# Side-chain substitutions in a minibinder against a bacterial toxin

Target, a bacterial toxin: MQKVDFNDVMVAINRGNILDIVHHPQRKKYPNQRIFIIQINQYAYLVPFIEDEEKIFLKTIYPSRKATKDYIINK

Starting design, a 92-residue minibinder: MSAAEKIYKYLKGGKLSKEQKEKIEKLREKIKKGLKIQPIDQEDKILVIIPDPGDKEIDELIKEFVKALRKARKEIGFTAEDLREFHKLFVQ

Predicted starting complex, target first:
């Protein structure tokens, strides 16, 4: 599997290749974070982010076997 | 002139204050030094995507950049594709 960086993620988001947007499951710890679910190649990545009026701050990138199954394979 | 070139020219023109133009150029220099940003058009709203820099100076530069792009959108109009092409010119 090829390593994915923020540049790949930003390109995907800019082109609208977003499978879903969900709230961070740890709502108490991360009340203002949502998560992009993004497809790059045949794999799904979770990208937690915070948004304000002008910006989307990307926090990190997690490859996800579960999201790949749920959003790509079992779609 | 392409729409992307019109955006770039607008950002250098007289519709922006000298301070705004200086901040935009400062942002451009930081991008040349490795800052990764992406202006996007999400649901007809211009935003910038950026890996979290943890830096309030960068936050201010991006606010001025977004304000300038939104002003340009109102005055000259452009599409999301035009914005993507502009980004290529901006970081060149």
């Amino acid at each position: 599997m090829q390593k994915v960086d923020f540049n790949d993620v930003m390109v995907a988001i800019n082109r609208g290749n977003i499978l879903d947007i969900v709230h961070h499951p740890q709502r108490k710890k991360y009340p203002n974070q949502r998560i992009f679910i993004i497809q790059i190649n045949q794999y799904a990545y979770l990208v937690p982010f915070i948004e304000d009026e002008e910006k989307i701050f990307l926090k990190t990138i997690y490859p996800s076997r579960k999201a790949t199954k749920d959003y790509i394979i079992n779609k | 002139m392409s729409a992307a070139e019109k955006i770039y020219k607008y950002l250098k023109g007289g519709k922006l204050s000298k301070e705004q133009k200086e901040k935009i150029e400062k942002l451009r220099e930081k991008i040349k030094k490795g800052l990764k940003i992406q202006p996007i058009d999400q649901e007809d709203k211009i935003l910038v995507i950026i890996p979290d820099p943890g830096d309030k100076e960068i936050d201010e530069l991006i606010k001025e950049f977004v304000k300038a792009l939104r002003k340009a959108r109102k005055e000259i109009g452009f599409t999301a594709e035009d914005l993507r092409e502009f980004h290529k010119l901006f970081v060149q």

The binder's strand 2 pairs with the target strand carrying Ile56 and Leu58. On one side lies a largely hydrophobic target surface that includes Phe6, Met10 and Ile13, with Asn14 at its edge. At the end of the target strand is an acidic turn, Glu51 to Glu54, which faces the binder's strand 2 and helix 3.

All structures and binding outcomes here come from computation, not from experiment. Each round alters the template, the best binder so far, and is compared with it. A variant replaces the template only when computed binding goes up.

## Strand 2 and helix 3

Round 1 combines Leu47Val and Val48Glu, and computed binding stays about level. Valine keeps leucine's contacts with target Glu54 and Ile56 and adds Lys55. Position 48 bonds to the target through its backbone, which may explain why it accepts a charged side chain.

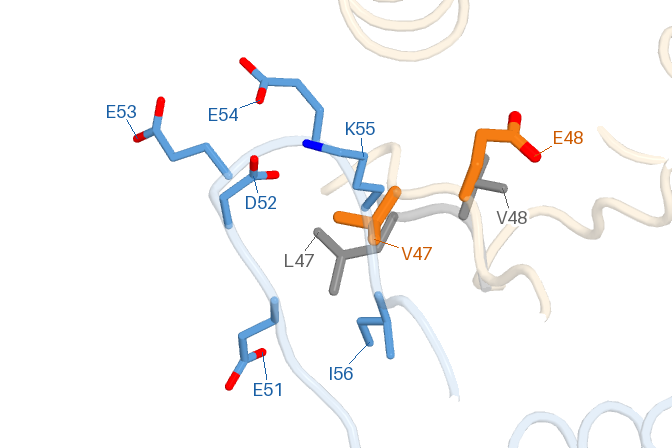
Leu47Val and Val48Glu beside target Glu51 to Ile56, with old side chains in gray, new ones in orange and target residues in blue. Throughout, dashed lines are the polar contacts of just the one model drawn; the text follows the consensus of the predictions, so the two can differ.

In round 2, Lys45His leaves computed binding essentially unchanged. Lysine forms a salt bridge with target Glu53, whereas histidine only grazes it, so this ion pair appears dispensable.

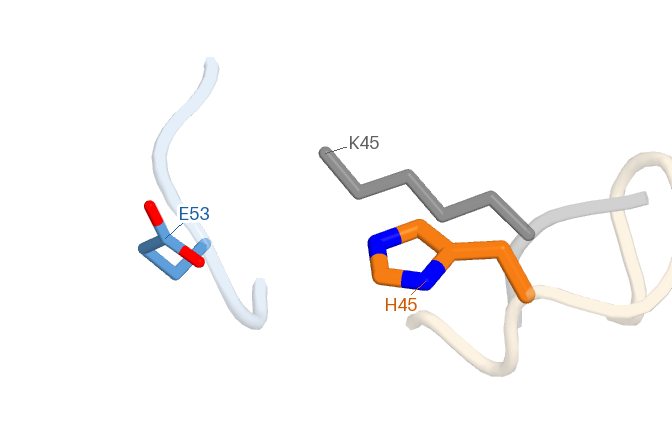
Lys45His near target Glu53.

With Leu47Ile and Ile62Trp in round 3, computed binding goes down sharply. The original residues lie against target Glu54, Ile56 and Lys55, but the variant cannot be placed reliably. Tryptophan may be too bulky here, although neither substitution is tested alone.

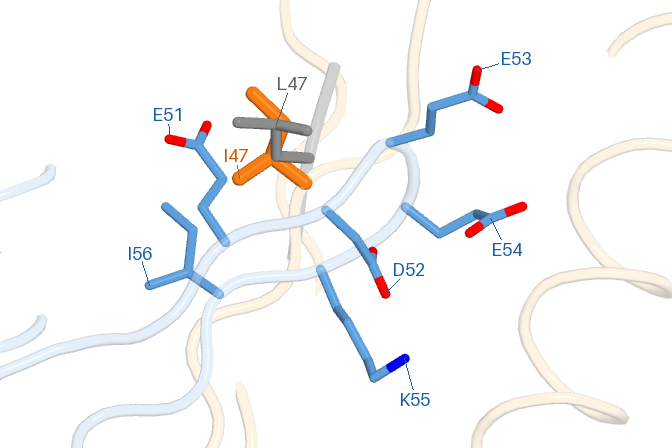
Leu47Ile beside target Glu51 to Ile56.

Asp59Lys, in round 4, makes little difference to computed binding. Aspartate pairs with target Lys55 but sits near the like-charged target Asp52. Lysine gives up both interactions and rests against target Lys55 and Phe57, so the gains and losses may cancel.

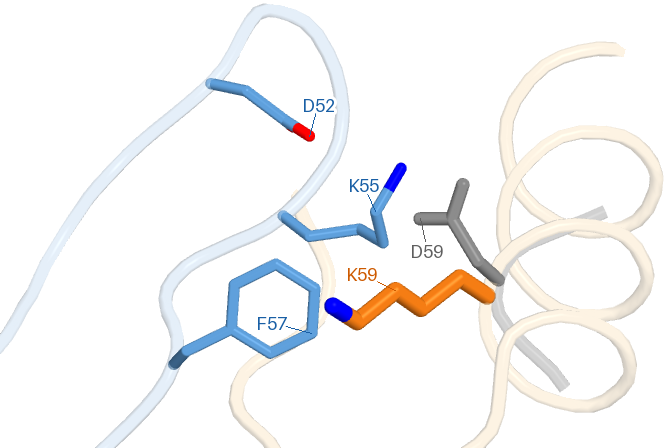
Asp59Lys with target Asp52, Lys55 and Phe57.

## The paired strands and adjoining loops

Round 5 introduces Ile50Gln, and computed binding goes up. Glutamine keeps the backbone hydrogen bond to target Ile56, but this model lacks isoleucine's contacts with target Phe57 and Leu58, and binder Asp52 loses its hold on target Leu58 and Lys59. Binder Gln42 and Arg84 newly reach target Ile21 and Gly16, respectively. These shifts do not readily explain the gain. Gln50 enters the template.

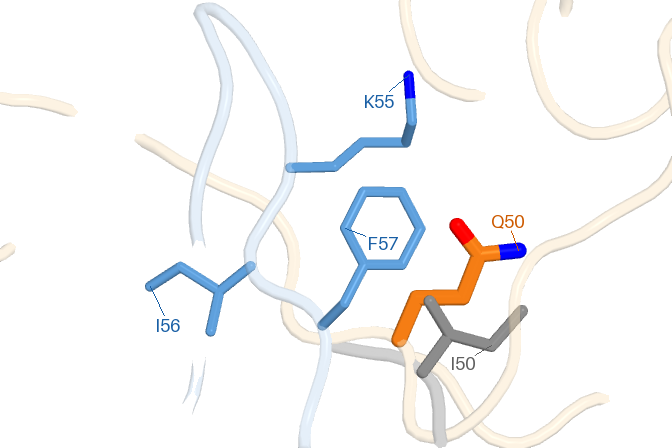
Ile50Gln beside target Lys55, Ile56 and Phe57.

After Asp52Asn in round 6, computed binding is much the same. Neither side chain makes a stable contact with the target, consistent with this loop position now contributing little.

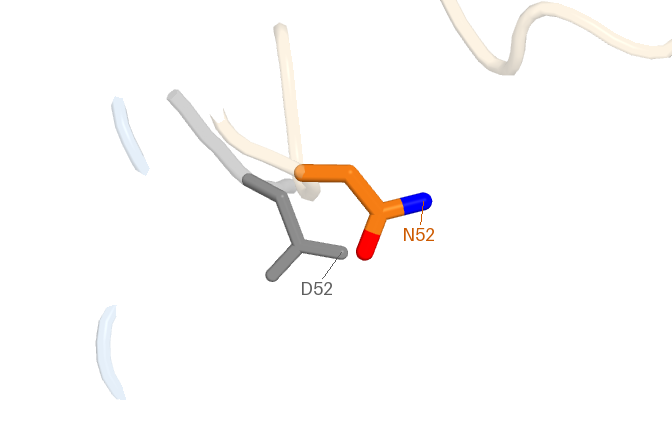
Asp52Asn, with no target residue near enough to be drawn.

Round 7 tests Leu47Arg, and computed binding goes up. Arginine retains leucine's contacts with target Glu54 and Ile56, forms a salt bridge with target Glu51 and donates a hydrogen bond to the backbone of target Asp52. A long, positively charged side chain plausibly suits this acidic turn, even with target Arg34 nearby. The template now includes Arg47.

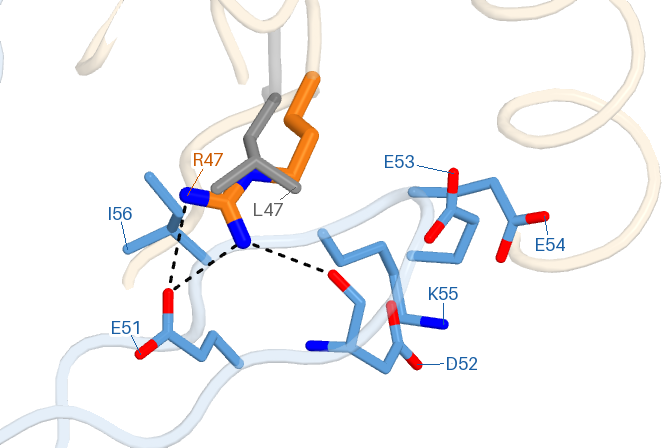
Leu47Arg beside target Glu51 to Ile56.

## Strands 1 and 2 across the site

Gln42Ile in round 8 has no clear effect on computed binding. Isoleucine settles against target Ile21 and Phe36, which glutamine only brushes. Binder Gln38 and Pro39 meanwhile lose hydrogen bonds to target Asn14, perhaps offsetting the closer fit.

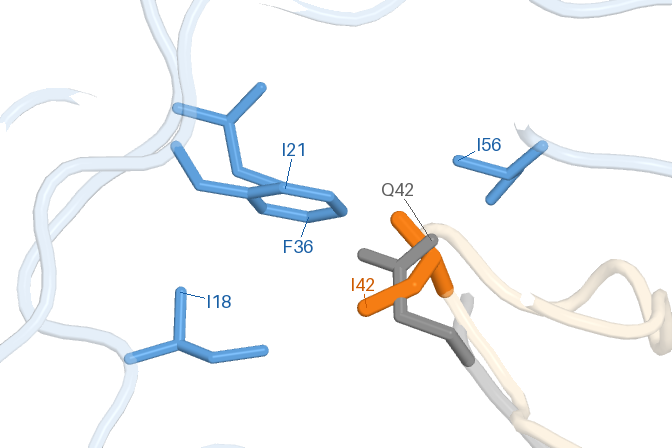
Gln42Ile among target Ile18, Ile21, Phe36 and Ile56.

Round 9 pairs Ile40Leu with Lys45Glu, and computed binding holds steady. Position 40 exchanges target Ile13 and Asn14 for Ile18 and Phe36, remaining on a hydrophobic surface. Position 45 loses its salt bridge to target Glu53, again at no evident cost.

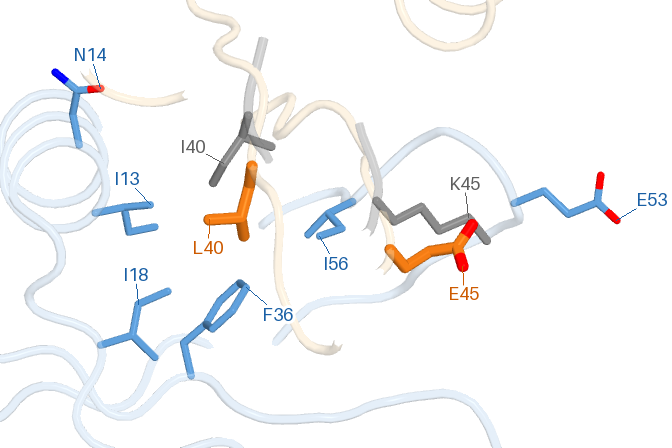
Ile40Leu and Lys45Glu with target Ile13, Asn14, Ile18, Phe36 and Glu53.

Lys45Leu, Gln50Glu and Asp52Ser make up round 10, where computed binding goes down steeply. No dependable binding arrangement emerges. In the template's model, Gln50 bonds to the backbone of target Ile56 and Leu58 and touches Phe57. Since positions 45 and 52 tolerate other changes, a negative charge at position 50 is the likeliest cause, though it is not isolated.

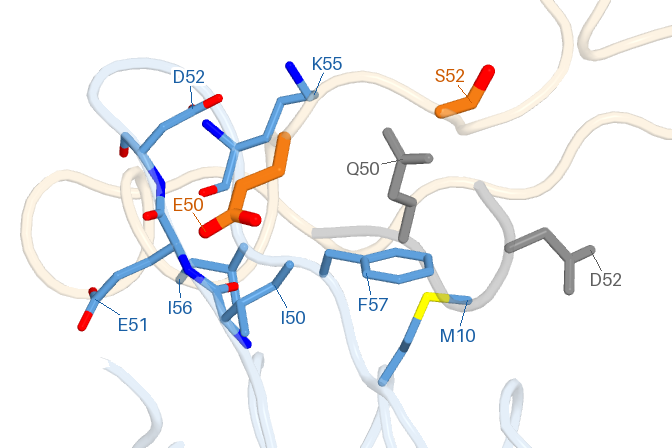
Gln50Glu and Asp52Ser, overlaid on the template's pose, near target Lys55, Ile56 and Phe57.

In round 11, Arg47Tyr, Val66Ile and Arg70Leu together send computed binding far down. Tyrosine still touches target Glu54 and Ile56 but loses the bonds to target Glu51 and Asp52. Ile66 meets target Glu54 as valine does, while Leu70 abandons arginine's salt bridge and hydrogen bond with target Glu53. Stripping positive charge from around the acidic turn probably accounts for the drop.

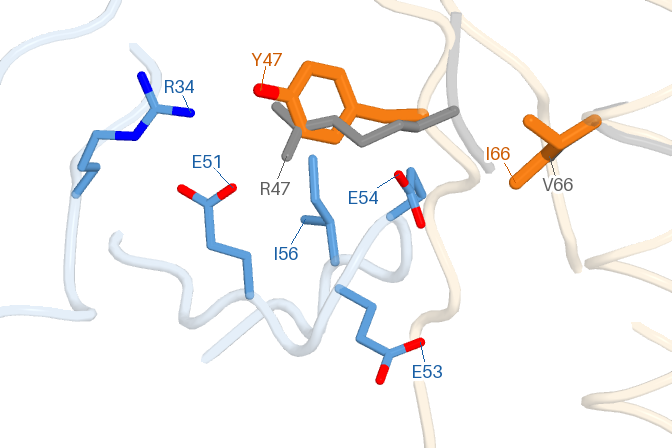
Arg47Tyr and Val66Ile, with the template overlaid on the new pose, near target Arg34, Glu51, Glu53, Glu54 and Ile56.

Round 12 brings Ile40Ala, Ile49Glu and Gln50Glu, and computed binding goes down by a wide margin. The model gives no trustworthy placement. In the template, Ile49 nestles among target Met10, Ile13, Ile56 and Leu58, where burying a carboxylate should be costly. The shortened side chain at 40 and the charge at 50 may also contribute.

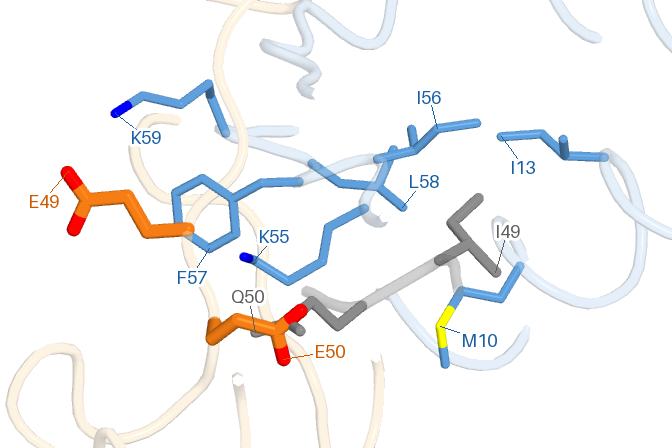
Ile49Glu and Gln50Glu, overlaid on the template's pose, with target Met10, Ile13 and Lys55 to Lys59.

For Gln38Leu with Pro53Lys in round 13, computed binding goes up. Leucine trades glutamine's hydrogen bond to target Asn14 for contact along target Met10, Ile13 and Asn14. Lysine touches target Phe57, as proline does. Better coverage of the helix's hydrophobic face is a reasonable explanation, but the two effects cannot be separated. Both substitutions join the template.

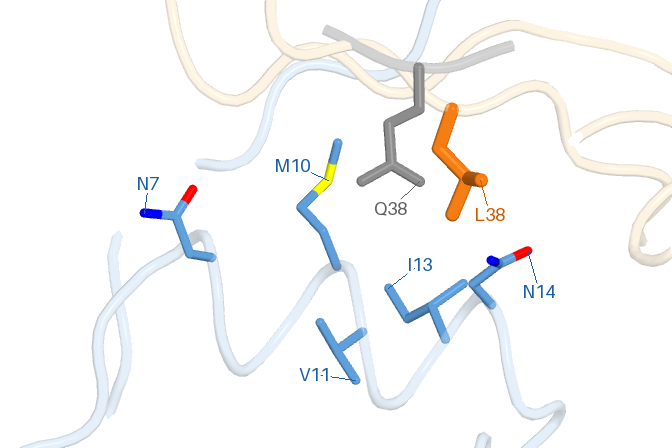
Gln38Leu beside target Met10, Ile13 and Asn14.

## Helix 4 and the binder's sheet

Round 14 makes Arg84Met, and computed binding goes down. Arginine touches target Asn14 and Gly16, while methionine reaches only Asn14. The salt bridge from binder Asp59 to target Lys55 also disappears. Position 84 faces the end of a target helix, where exposed carbonyl groups may favor a positive charge.

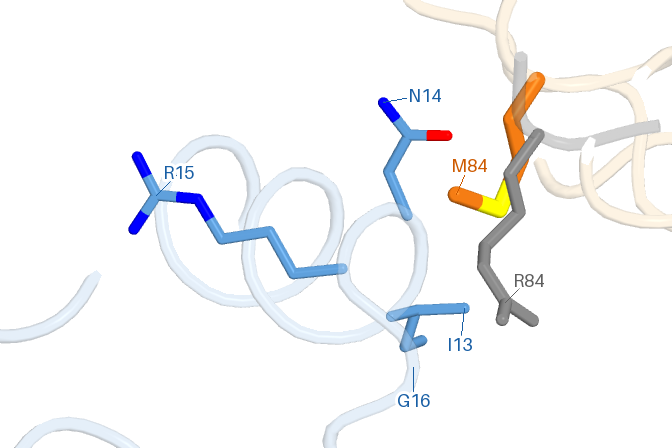
Arg84Met beside target Ile13 to Gly16.

Computed binding goes down with Lys36Ser, Glu43Tyr and Gln50Tyr in round 15. Ser36 gains contact with target Phe6 and Met10, and Tyr50 keeps the strand pairing while leaning on target Lys55 and Phe57. Tyr43, however, loses glutamate's salt bridge to target Arg34. That loss may outweigh the added packing, though no substitution can be singled out.

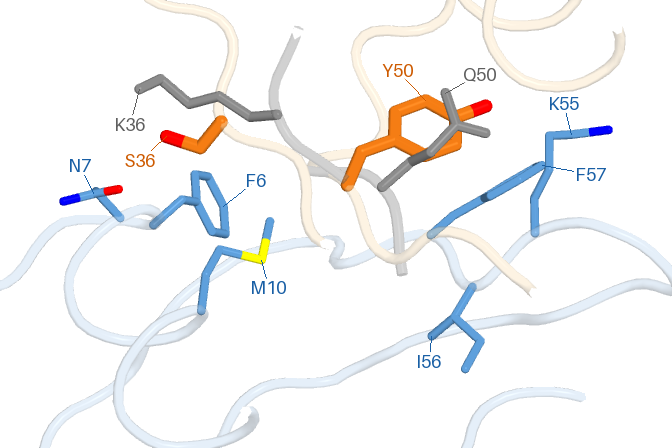
Gln50Tyr and Lys36Ser with target Phe6, Met10, Lys55 and Phe57.

Round 16 combines Asp41Ile, Gln42Ile and Arg84Lys, and computed binding goes up. Position 41 has no stable target contact before or after, and position 42 shifts from target Ile21 to Phe36. Lys84 keeps the positive charge and adds a hydrogen bond to the backbone of target Asn14. Gln42Ile alone is neutral in round 8, on an earlier template, so the credit remains uncertain. All three pass into the template.

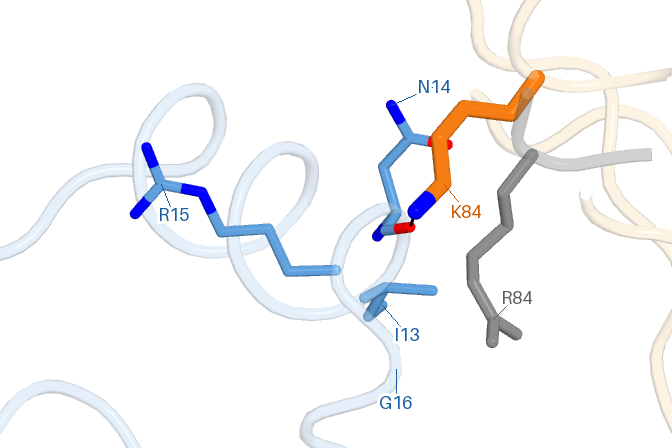
Arg84Lys beside target Ile13 to Gly16.

With Arg47Lys in round 17, computed binding barely moves. Lysine preserves the salt bridge to target Glu51, and the hydrogen bond to the target backbone switches from Glu53 to Asp52. Either long basic side chain seems to serve.

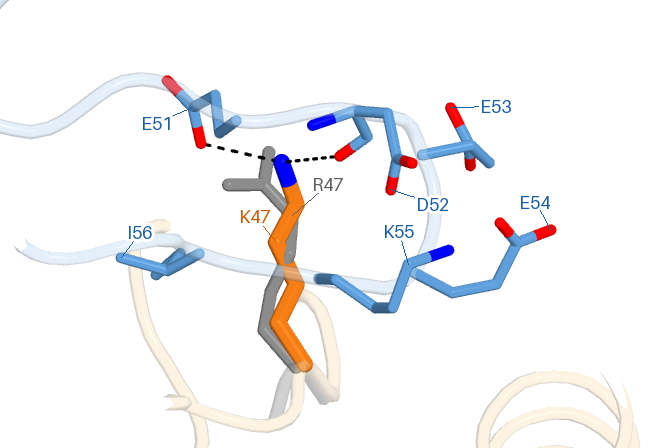
Arg47Lys beside target Glu51 to Ile56.

Ile40Leu and Glu43Asp follow in round 18, and computed binding goes down. Leucine only skims target Ile13, which isoleucine contacts firmly. Aspartate still pairs with target Arg34 but now lies near the like-charged target Glu51, and binder Gln50 loses its backbone bond to target Leu58. Ile40Leu is tolerated in round 9, which tentatively points to the shorter acid.

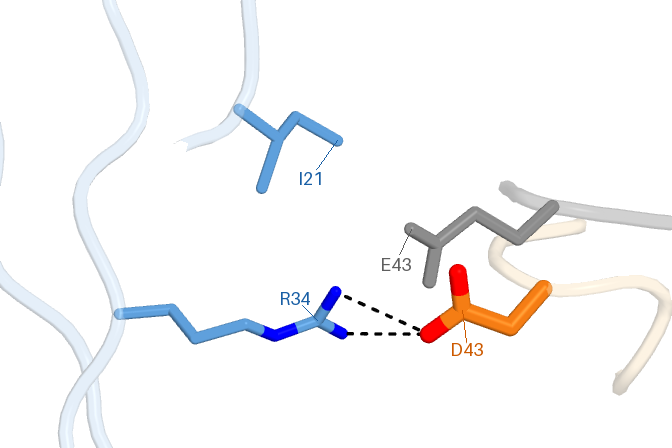
Glu43Asp with target Ile21 and Arg34.

In round 19, Ile49Phe drives computed binding down sharply. The ring keeps target Ile13, Ile56 and Leu58 but exchanges Met10 for Phe36. Hydrogen bonds from binder Arg47 to target Glu53 and from binder Gln50 to target Leu58 are lost, suggesting that the added bulk disturbs the strand pairing.

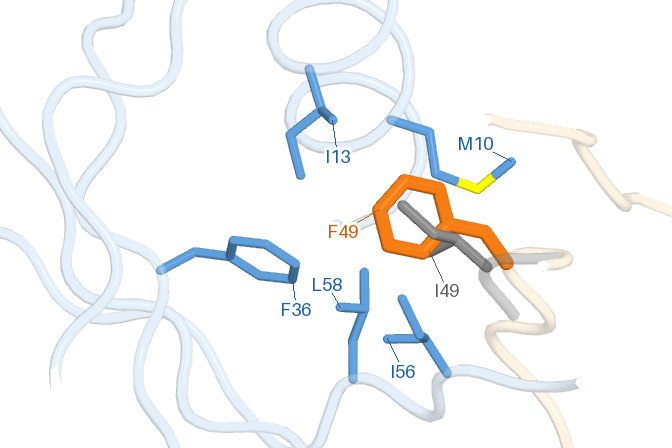
Ile49Phe among target Met10, Ile13, Phe36, Ile56 and Leu58.

## The interface as a whole

The best design is the round 16 template, which carries Gln38Leu, Asp41Ile, Gln42Ile, Leu47Arg, Ile50Gln, Pro53Lys and Arg84Lys. Its computed binding is far above that of the starting design, and its interface is predicted with confidence.

Final design: MSAAEKIYKYLKGGKLSKEQKEKIEKLREKIKKGLKILPIIIEDKIRVIQPDKGDKEIDELIKEFVKALRKARKEIGFTAEDLKEFHKLFVQ

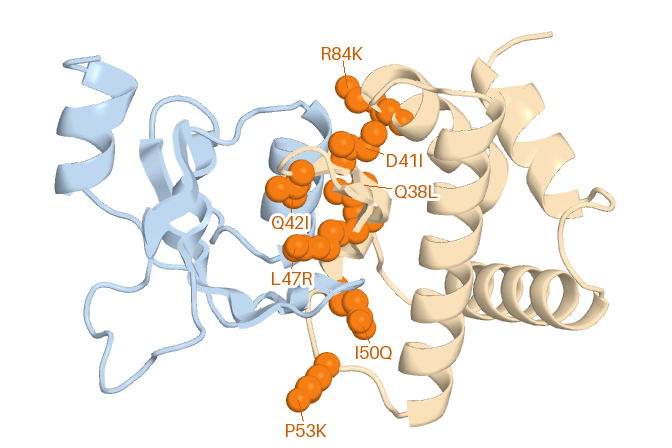
The final complex, with the target in pale blue, the binder in pale orange and side chains that differ from the start as orange spheres.

The predictions favor a binder that pairs its backbone at positions 48 and 50 with target Glu54, Ile56 and Leu58. They favor isoleucine at 49 in the hydrophobic groove, and glutamine over isoleucine at 50, for reasons that remain unclear. The best design also covers target Met10, Ile13 and Phe36 with aliphatic side chains at 38, 40 and 42.

Around this core, the predictions favor complementary charge: arginine or lysine at 47 for the acidic turn, and a basic residue at 84 by target Asn14. On evidence from combined substitutions, they also favor keeping binder Arg70 by target Glu53 and binder Glu43 by target Arg34. Positions 45, 52 and 59 appear permissive.

The clearest things to avoid are phenylalanine at 49 and methionine at 84. Glutamate at 49 or 50, tryptophan at 62 and joint removal of the arginines at 47 and 70 are also suspect, since each occurs in a variant with much lower computed binding.